# Fitting an antibody to a ferredoxin surface

A surface that mixes acidic side chains, a glycine- and cysteine-rich loop and a partly hydrophobic helix poses an awkward chemical problem. Carboxylates and exposed backbone need polar partners when they lose contact with water, while their nonpolar neighbours need close packing. Here that surface belonged to a (2Fe-2S) ferredoxin from Pseudomonadota, and the binder was an antibody Fv. The structures and binding effects described here may be plausible, but all were computed and none was measured.

Target sequence: MVVETTINPDGTDTMPHITFIDFEGTQRTVDANVGDTLMEAATSNDIPGIDADCGGACACATCHVYIDSNWQDEVGAAEDLETEMLEVAEEVKSNSRLSCQVVVTDSMDGLVVTTPESQY

Starting design: VH: DVQLVESGGGLVQPGGSRKLSCAASGFTFSGYYMHWVRQAPEMGLEWVAYISSSGSLKYYGDTVKGRFTISRDNPKNTLFLQMTSLRSEDTAMYYCARYDPRLPTAYLALDYWGQGTSVTVSS VL: NIMLTQSPSSLAVSAGERVTMSCKSTQSLRQEKIIKFLLAWYQQKPGQSPKLLIYWASRRDSGVPDRFTGSGSGTDFTLTINSVQPEDLAVYYCHQLMNPSTFGGGTKLEIK

The predicted pose of the binder on its target:
């Protein structure tokens, strides 16, 4: 039936649902805060597979994830120094990003990311 | 112009509590990680804590863990340090400093520091 | 935790002289997955708060004079001032930003 789409939603639209799939295929969905990075959402919800050894400071390639093919346009590509850092990440693919550099937006509700088997 | 202004210091008795503030202006506060760093009289710098841009991640130095709480109010552009169970060794100048976590603009360093606020823990 | 040891703890030189100071970490700051050294240098003049000089071990912050040079890799880092000026009187700190973050003990530079 009719959904109220003309009113700015209160807190519900600021909590995109993001699904992390580990290398074994286990899916874990978290509620993320808009403005956090994917790494921050994962770490604060105890998602495995993201080491983030530099504490989210993004000076290392241990927050590597793969962006689902349906989401690449929305998330965008790595640029500049992130591309350079990805060169030392484990098993880099065309859909690789550093999760500490992907900022969660309200358009990312339903985002799917996969963690690599290992960050090393 | 970037500004970071600390306040809330002063004299406090051992075992007491104190809340420090750091008012930010001249930049997009909510895009930066924020740090507290302290310096005891005639001593070197000691990292105290940092907090991520939204406040979702918080980290503490070993000497303050369990006694200090870092927090932020992004709408008010203000960083806080709640200190409890204060000891004489907590006597120091307390600085706030900013850190840009995003590439490529990140220096990966504390690129701007406030002038500090002094806390003296003495009976 | 990664500890930083700075040496010397203090030194005094004449204006125009070249100064070199050392920062040594207990662990490599270039591990397998770390592309840039998370090592910065700060200058603290008397009565002032610290000011960033060098980031990524070797890059000068905006407005920092060319006489300041950061170098080194792995565990051994150096700050060099090629021709010391009177206004360089300060304590210099190295700082590593791995978690948890730590500072060196400082090197105090005096001008004779």
């Amino acid at each position: 039936m009719v959904v109220e789409t003309t009113i700015n939603p209160d807190g519900t639209d600021t909590m995109p649902h993001i699904t992390f799939i580990d290398f074994e295929g286990t899916q874990r969905t978290v509620d993320a805060n808009v403005g956090d990075t994917l790494m921050e959402a994962a770490t604060s919800n105890d998602i495995p597979g993201i080491d983030a050894d530099c504490g989210g400071a993004c000076a290392c390639a241990t927050c590597h994830v793969y962006i689902d093919s349906n989401w690449q346009d929305e998330v965008g590509a790595a640029e500049d120094l992130e591309t350079e850092m990805l060169e030392v990440a484990e098993e880099v693919k065309s859909n690789s990003r550093l999760s500490c550099q992907v900022v969660v937006t309200d358009s990312m509700d339903g985002l799917v990311v996969t963690t690599p088997e290992s960050q090393y | 112009d970037v500004q970071l202004v600390e306040s809330g210091g002063g004299l406090v008795q051992p075992g007491g509590s104190r809340k420090l503030s750091c008012a930010a202006s001249g930049f997009t506060f909510s895009g930066y990680y924020m740090h507290w760093v302290r310096q005891a009289p005639e001593m070197g710098l000691e990292w105290v804590a940092y907090i991520s841009s939204s406040g979702s991640l918080k980290y503490y130095g070993d000497t303050v863990k369990g006694r200090f709480t870092i927090s932020r109010d992004n709408p008010k552009n203000t960083l806080f340090l709640q200190m409890t169970s204060l000891r004489s060794e907590d006597t120091a100048m307390y600085y706030c400093a900013r850190y840009d976590p995003r590439l490529p603009t990140a220096y990966l360093a504390l690129d701007y520091w406030g002038q500090g606020t002094s806390v003296t823990v003495s009976s | 935790n990664i500890m930083l040891t700075q040496s010397p703890s203090s030194l005094a030189v004449s204006a125009g002289e070249r100064v070199t100071m050392s920062c040594k970490s207990t662990q490599s700051l270039r591990q397998e997955k770390i592309i840039k050294f998370l090592l910065a240098w700060y200058q603290q003049k008397p009565g002032q708060s610290p000011k960033l000089l060098i980031y990524w071990a070797s890059r000068r912050d905006s407005g920092v004079p060319d006489r300041f040079t950061g170098s080194g890799s792995g565990t051994d880092f150096t700050l060099t001032i090629n021709s010391v000026q009177p206004e360089d009187l300060a304590v210099y700190y190295c700082h590593q930003l791995m978690n948890p973050s730590t500072f060196g003990g400082g090197t105090k530079l005096e001008i004779k």

Numbering runs sequentially along each chain and follows no antibody convention. Each variant was compared with the parent sequence, meaning the best design up to that point.

## CDR-H2 and the patch around Asp36 and Glu40

Heavy-chain p.Ser56Tyr was disfavored by the calculation. The serine had made a hydrogen bond to target Asp36. The tyrosine variant could not be placed reliably, so its contacts were unknown, although an aromatic ring may have been too bulky here.

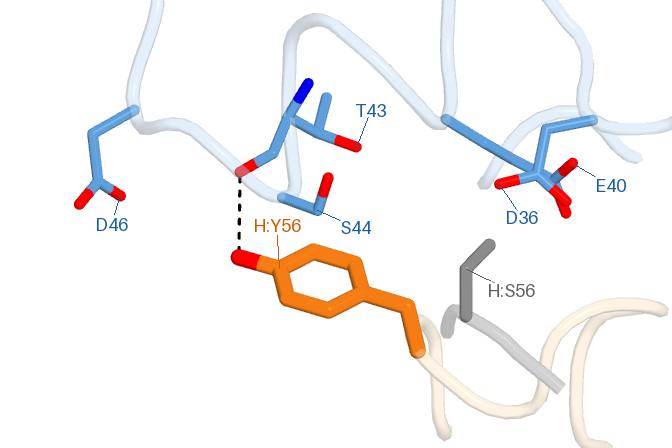
Heavy-chain p.Ser56Tyr near target Asp36, Glu40 and Ser44, with the old side chain gray, the new one orange and target residues blue. The close-ups each come from a single predicted structure, whose polar contacts are dashed; the description keeps to bonds found in a majority of the models.

Heavy-chain p.Leu57Tyr was predicted to be harmful. Leucine had rested against target Met39, Glu40 and Thr43, whereas the variant gave no trustworthy arrangement of the complex. A branched aliphatic group perhaps fitted this helix better than a long, flat ring.

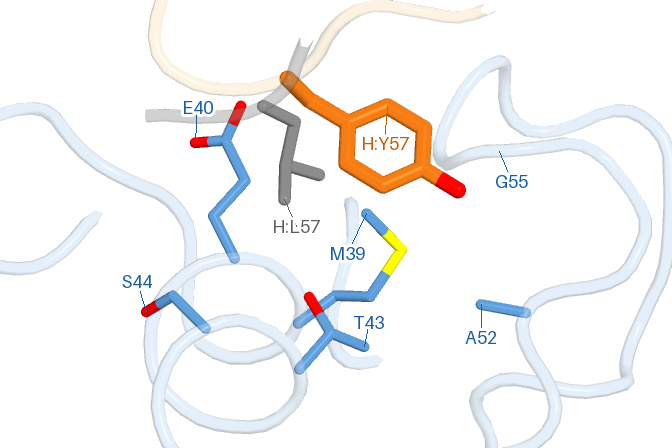
Heavy-chain p.Leu57Tyr beside target Met39, Glu40 and Thr43.

The calculation favored heavy-chain p.Ser54Thr, which entered the parent sequence. Serine had hydrogen-bonded to target Asp36, while threonine only grazed it in this model. Threonine keeps the hydroxyl and adds a methyl group, but the contacts did not explain the gain.

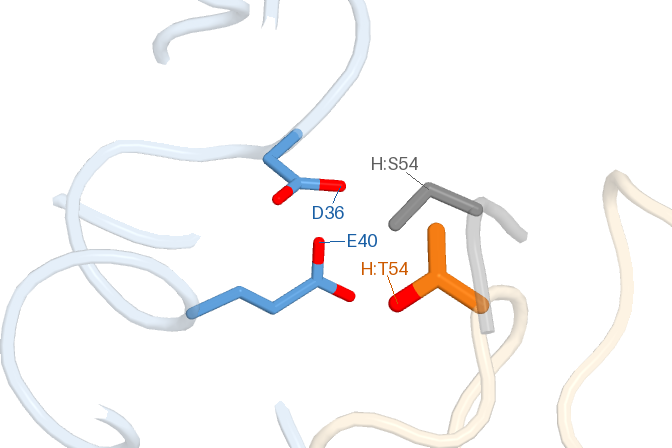
Heavy-chain p.Ser54Thr with target Asp36 and Glu40.

## The cysteine-rich loop and its flanks

Heavy-chain p.Ser56Arg / light-chain p.Leu38Phe was predicted to be harmful. Ser56, by now only brushing target Glu40 and Ser44, gave way to an arginine that lay against target Asn33 and formed a salt bridge with Asp36. Leu38 had packed against target Cys54 and Ala59, but phenylalanine scarcely reached Ala59. The binder shifted, and heavy-chain Leu57, Leu103 and Leu108 each lost some packing. The salt bridge apparently could not compensate, though the loss could not be assigned to either mutation alone.

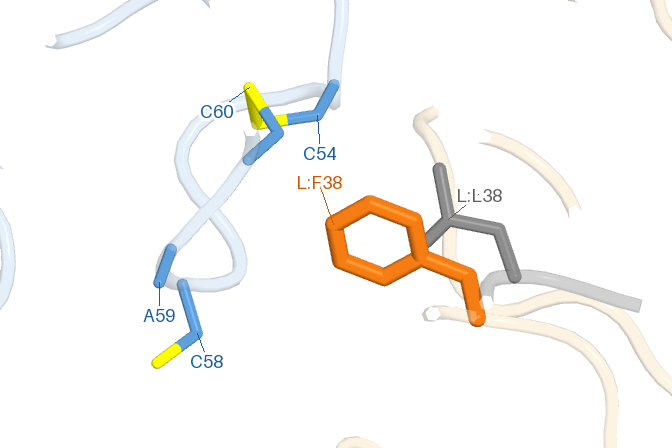
Light-chain p.Leu38Phe near target Cys54, Cys58, Ala59 and Cys60.

Heavy-chain p.Pro104Ser was predicted to be helpful and was carried forward. Proline had only skimmed target Leu81, and serine made no lasting contact. Elsewhere, heavy-chain Tyr99 gained a hydrogen bond to the backbone of target Ala57, while heavy-chain Leu103 and Leu108 lost packing against target Cys58 and Ala57, respectively. Removing proline's backbone constraint may have let CDR-H3 settle differently.

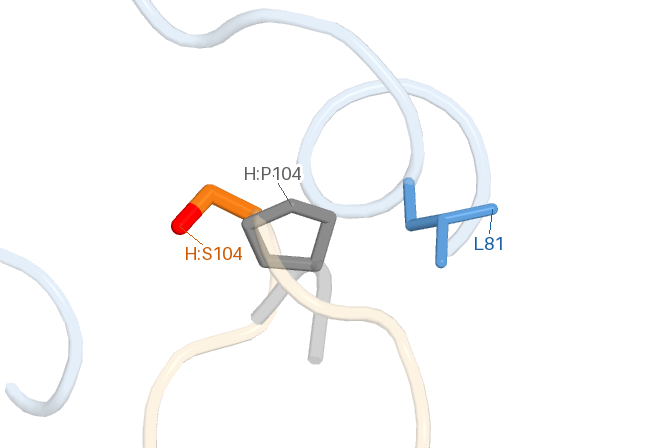
Heavy-chain p.Pro104Ser beside target Leu81.

Heavy-chain p.Tyr50Asn / p.Pro101His was predicted to be harmless but brought no gain, and was not kept. Tyr50 had hydrogen-bonded to the backbone of target Cys54 and Gly55 and leaned on Gly55, which the shorter asparagine hardly touched. Histidine preserved the bond from position 101 to target Gln101, which used the binder's backbone and so required no particular side chain. Opposing effects of the two mutations could not be excluded.

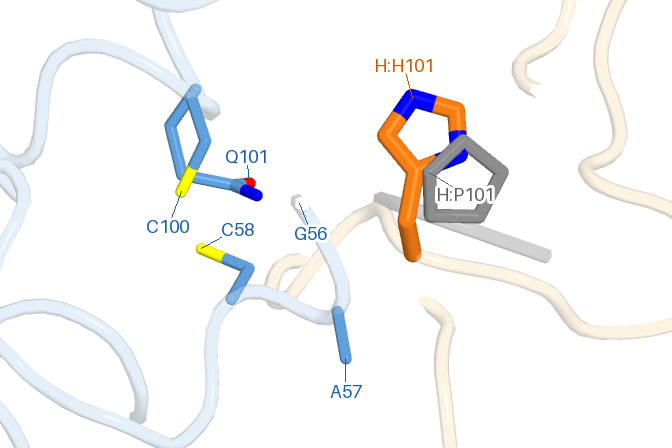
Heavy-chain p.Pro101His with target Ala57, Cys58 and Gln101.

The calculation disfavored heavy-chain p.Leu57Glu / light-chain p.Lys33Arg. Leucine had covered target Met39, Glu40, Thr43 and Ser44; glutamate kept the packing against Glu40 and hydrogen-bonded to Thr43. Arginine retained lysine's contact with target Val88 and salt bridge to Glu90, adding packing against Thr62 and Tyr120 and hydrogen bonds to the backbone of Ala61, Val88 and Gln119. Replacing a hydrophobic group with a carboxylate beside Glu40 plausibly outweighed these additions, but neither mutation was tested alone.

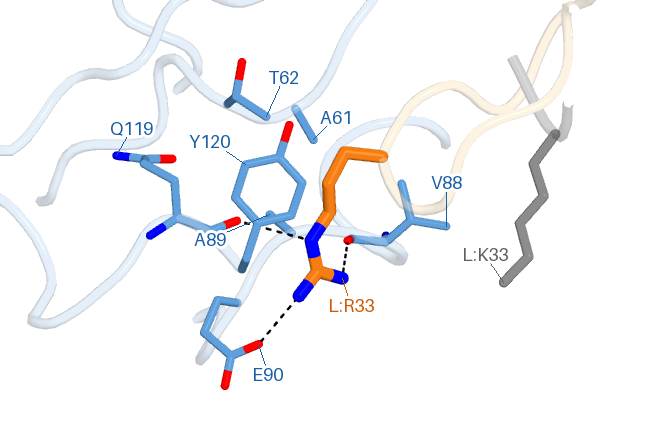
Light-chain p.Lys33Arg near target Ala61, Val88, Glu90 and Tyr120, with the old binder laid onto the new pose.

## The light chain and the stretch from Asp51 to Cys60

Light-chain p.Arg30Lys was predicted to be neutral, leaving the parent sequence unchanged. Arginine had formed salt bridges with target Asp51 and Asp53 and rested on Tyr120, and lysine kept only the Tyr120 contact. Those bridges therefore seemed to contribute little, as often happens when water competes for charged groups.

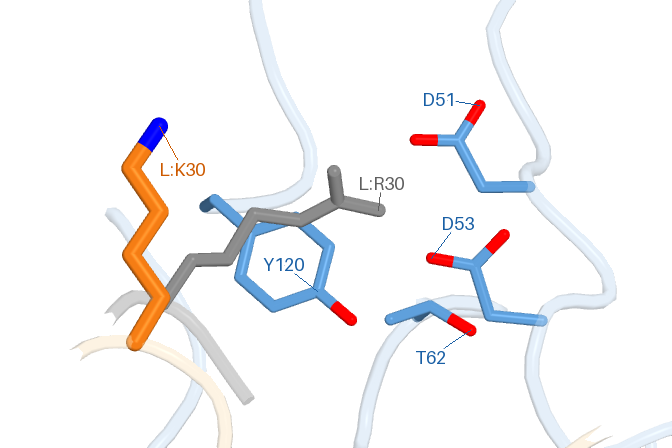
Light-chain p.Arg30Lys with target Asp51, Asp53 and Tyr120.

Light-chain p.Leu38Lys was neither favored nor disfavored by the calculation, so leucine stayed. Leucine had contacted target Ala59, while lysine lay along Ala57, Ala59 and Cys60 and hydrogen-bonded to the Ala59 backbone. The cost of partly burying a charge may have offset this, as may the loss of a backbone bond between light-chain Asn99 and target Asp53.

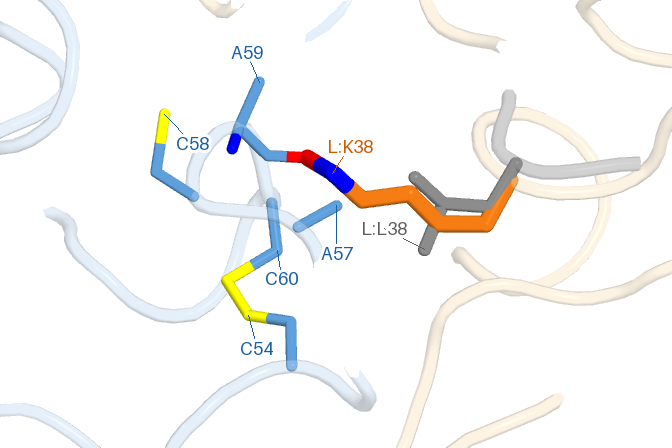
Light-chain p.Leu38Lys beside target Ala57, Ala59 and Cys60.

Heavy-chain p.Tyr50Arg / light-chain p.Arg30Glu was favored by the calculation and became the parent sequence. Arg50 kept tyrosine's hydrogen bond to the backbone of target Gly55, but not its packing there or its bond to Cys54. Glu30 gave up the contacts with target Asp51, Asp53 and Tyr120 and found no steady partner.

Among other changes, heavy-chain Ser52 gained packing against target Glu40 and light-chain Lys33 gained a backbone bond to target Ala61, although light-chain Glu32 approached the like-charged target Glu90. Arginine suits backbone carbonyls on an acidic surface, but the contacts did not clearly explain the gain, and the credit belonged to the pair.

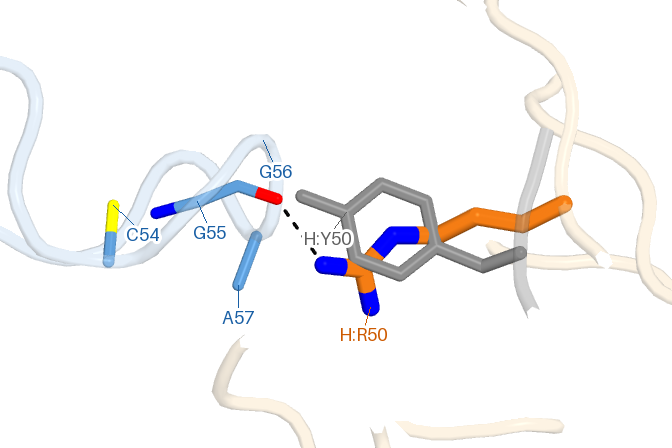
Heavy-chain p.Tyr50Arg with target Cys54, Gly55, Gly56 and Ala57.

Light-chain p.Asn99Leu was predicted to make little difference and was not adopted. Leucine sat against target Gly55 as asparagine had, suggesting that this contact needed no amide. Elsewhere, light-chain Ile35 gained a backbone bond to target Ala59, while some packing along target Cys58 to Cys60 disappeared.

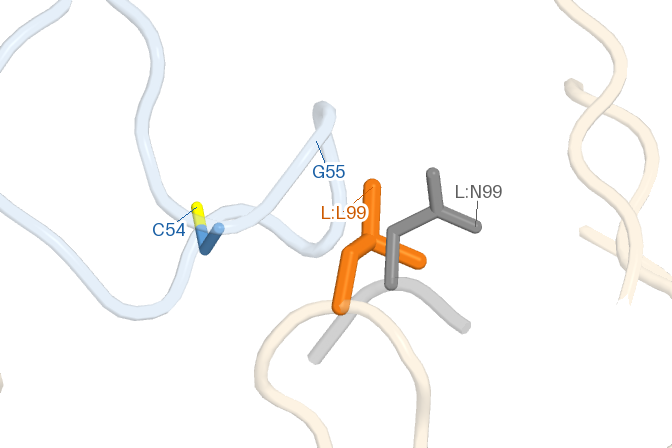
Light-chain p.Asn99Leu beside target Cys54 and Gly55.

For light-chain p.Asn99Gly, the prediction was neutral, and asparagine remained. Glycine made only glancing contact with target Cys54 and Gly55. Light-chain Lys36 lost its salt bridge to target Glu84, while light-chain Glu32 no longer sat close to target Glu90. With both leucine and glycine tolerated, the side chain at position 99 appeared to matter little.

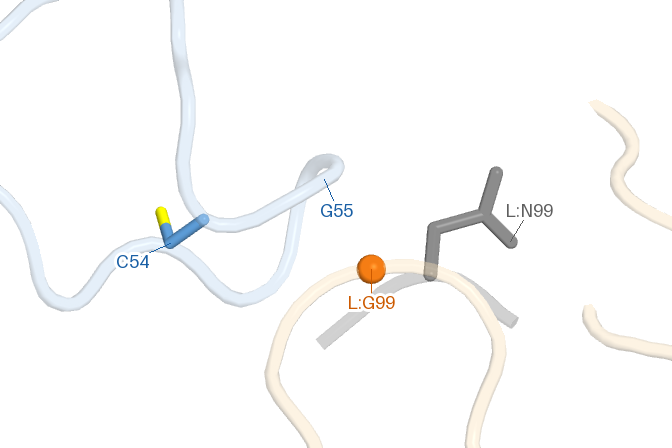
Light-chain p.Asn99Gly near target Cys54 and Gly55.

## The heavy-chain loops facing Asp36, Glu40 and Gln101

Heavy-chain p.Ser56Arg, on its own, was disfavored by the calculation. Serine's hydrogen bond to target Asp36 was replaced by packing and a salt bridge there, plus a hydrogen bond to Ser44. However, heavy-chain Leu57 lost its packing against target Met39 and Thr43, and heavy-chain Tyr33 lost its packing against target Glu40. Together with the earlier tyrosine and arginine variants, this suggested that bulk at position 56 disturbed the local fit even when the charge was complementary.

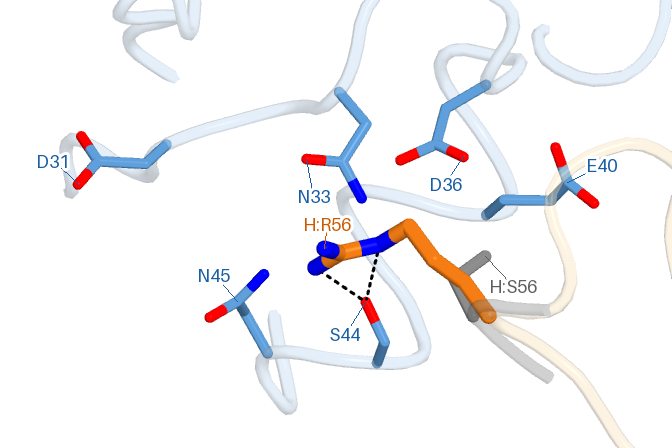
Heavy-chain p.Ser56Arg with target Asn33, Asp36, Glu40 and Ser44.

Heavy-chain p.Tyr33Phe was predicted to be harmful. Tyrosine had hydrogen-bonded to target Glu40 and packed against Glu40, Gly56 and Cys58, whereas phenylalanine contacted only Gly56 and Ala57. The binder moved, and heavy-chain Arg50 switched its bond from the backbone of target Gly55 to that of Cys54. Because only a hydroxyl had been removed, its bond to Glu40 probably helped position the binder, and a new bond from heavy-chain Ser52 to Glu40 seemed a poor substitute.

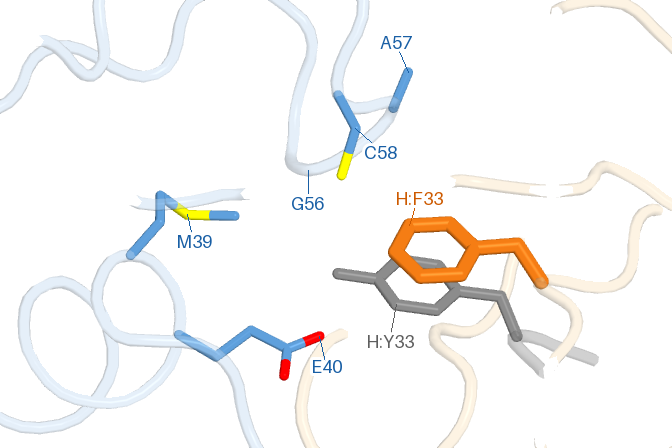
Heavy-chain p.Tyr33Phe near target Glu40, Gly56, Ala57 and Cys58.

The calculation was indifferent to heavy-chain p.Arg102Lys, which was not retained. Both side chains only brushed target Gln101, so the exchange preserved the positive charge and had little contact to disturb.

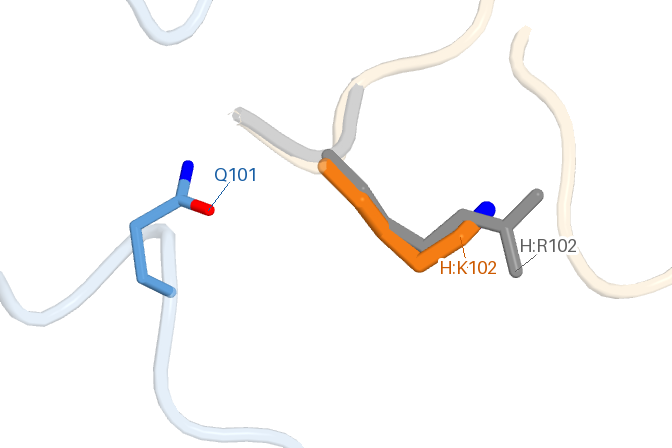
Heavy-chain p.Arg102Lys beside target Gln101.

## The interface as a whole

The best design combined heavy-chain p.Tyr50Arg / p.Ser54Thr / p.Pro104Ser with light-chain p.Arg30Glu. The calculation favored it over the starting design by a large margin, with moderate confidence in the modelled interface.

Final design: VH: DVQLVESGGGLVQPGGSRKLSCAASGFTFSGYYMHWVRQAPEMGLEWVARISSTGSLKYYGDTVKGRFTISRDNPKNTLFLQMTSLRSEDTAMYYCARYDPRLSTAYLALDYWGQGTSVTVSS VL: NIMLTQSPSSLAVSAGERVTMSCKSTQSLEQEKIIKFLLAWYQQKPGQSPKLLIYWASRRDSGVPDRFTGSGSGTDFTLTINSVQPEDLAVYYCHQLMNPSTFGGGTKLEIK

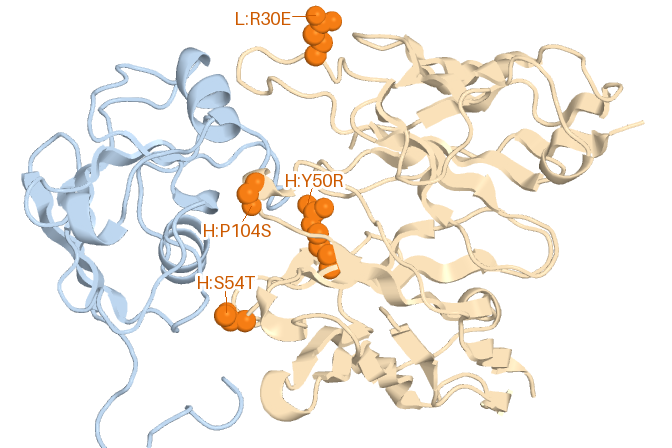
The final complex, with the target pale blue, the binder pale orange and side chains that differ from the start as orange spheres.

At the target's acidic patch, the predictions favored hydroxyl groups on the heavy chain: Tyr33 bonded to Glu40, and the compact Thr54 and Ser56 both bonded to Asp36 in the final model. Beside them, aliphatic heavy-chain Leu57 covered the helix. The backbone of the target's cysteine-rich loop found hydrogen-bond partners in heavy-chain Arg50 and Tyr99, and serine was preferred to proline at heavy-chain position 104.

The target helix bearing Leu81, Met85 and Val88 was met by hydrophobic heavy-chain Leu103 and light-chain Ile35 and Trp56, while light-chain Lys33 and Lys36 paired with target Glu90 and Glu84. These roles rested on modelled contacts, since none of these positions was varied alone.

The predictions argued against bulky residues at heavy-chain position 56, tyrosine or possibly glutamate at 57, and loss of the hydroxyl at 33. They favored preserving the close fit around target Asp36 and Glu40 over adding a salt bridge at its expense.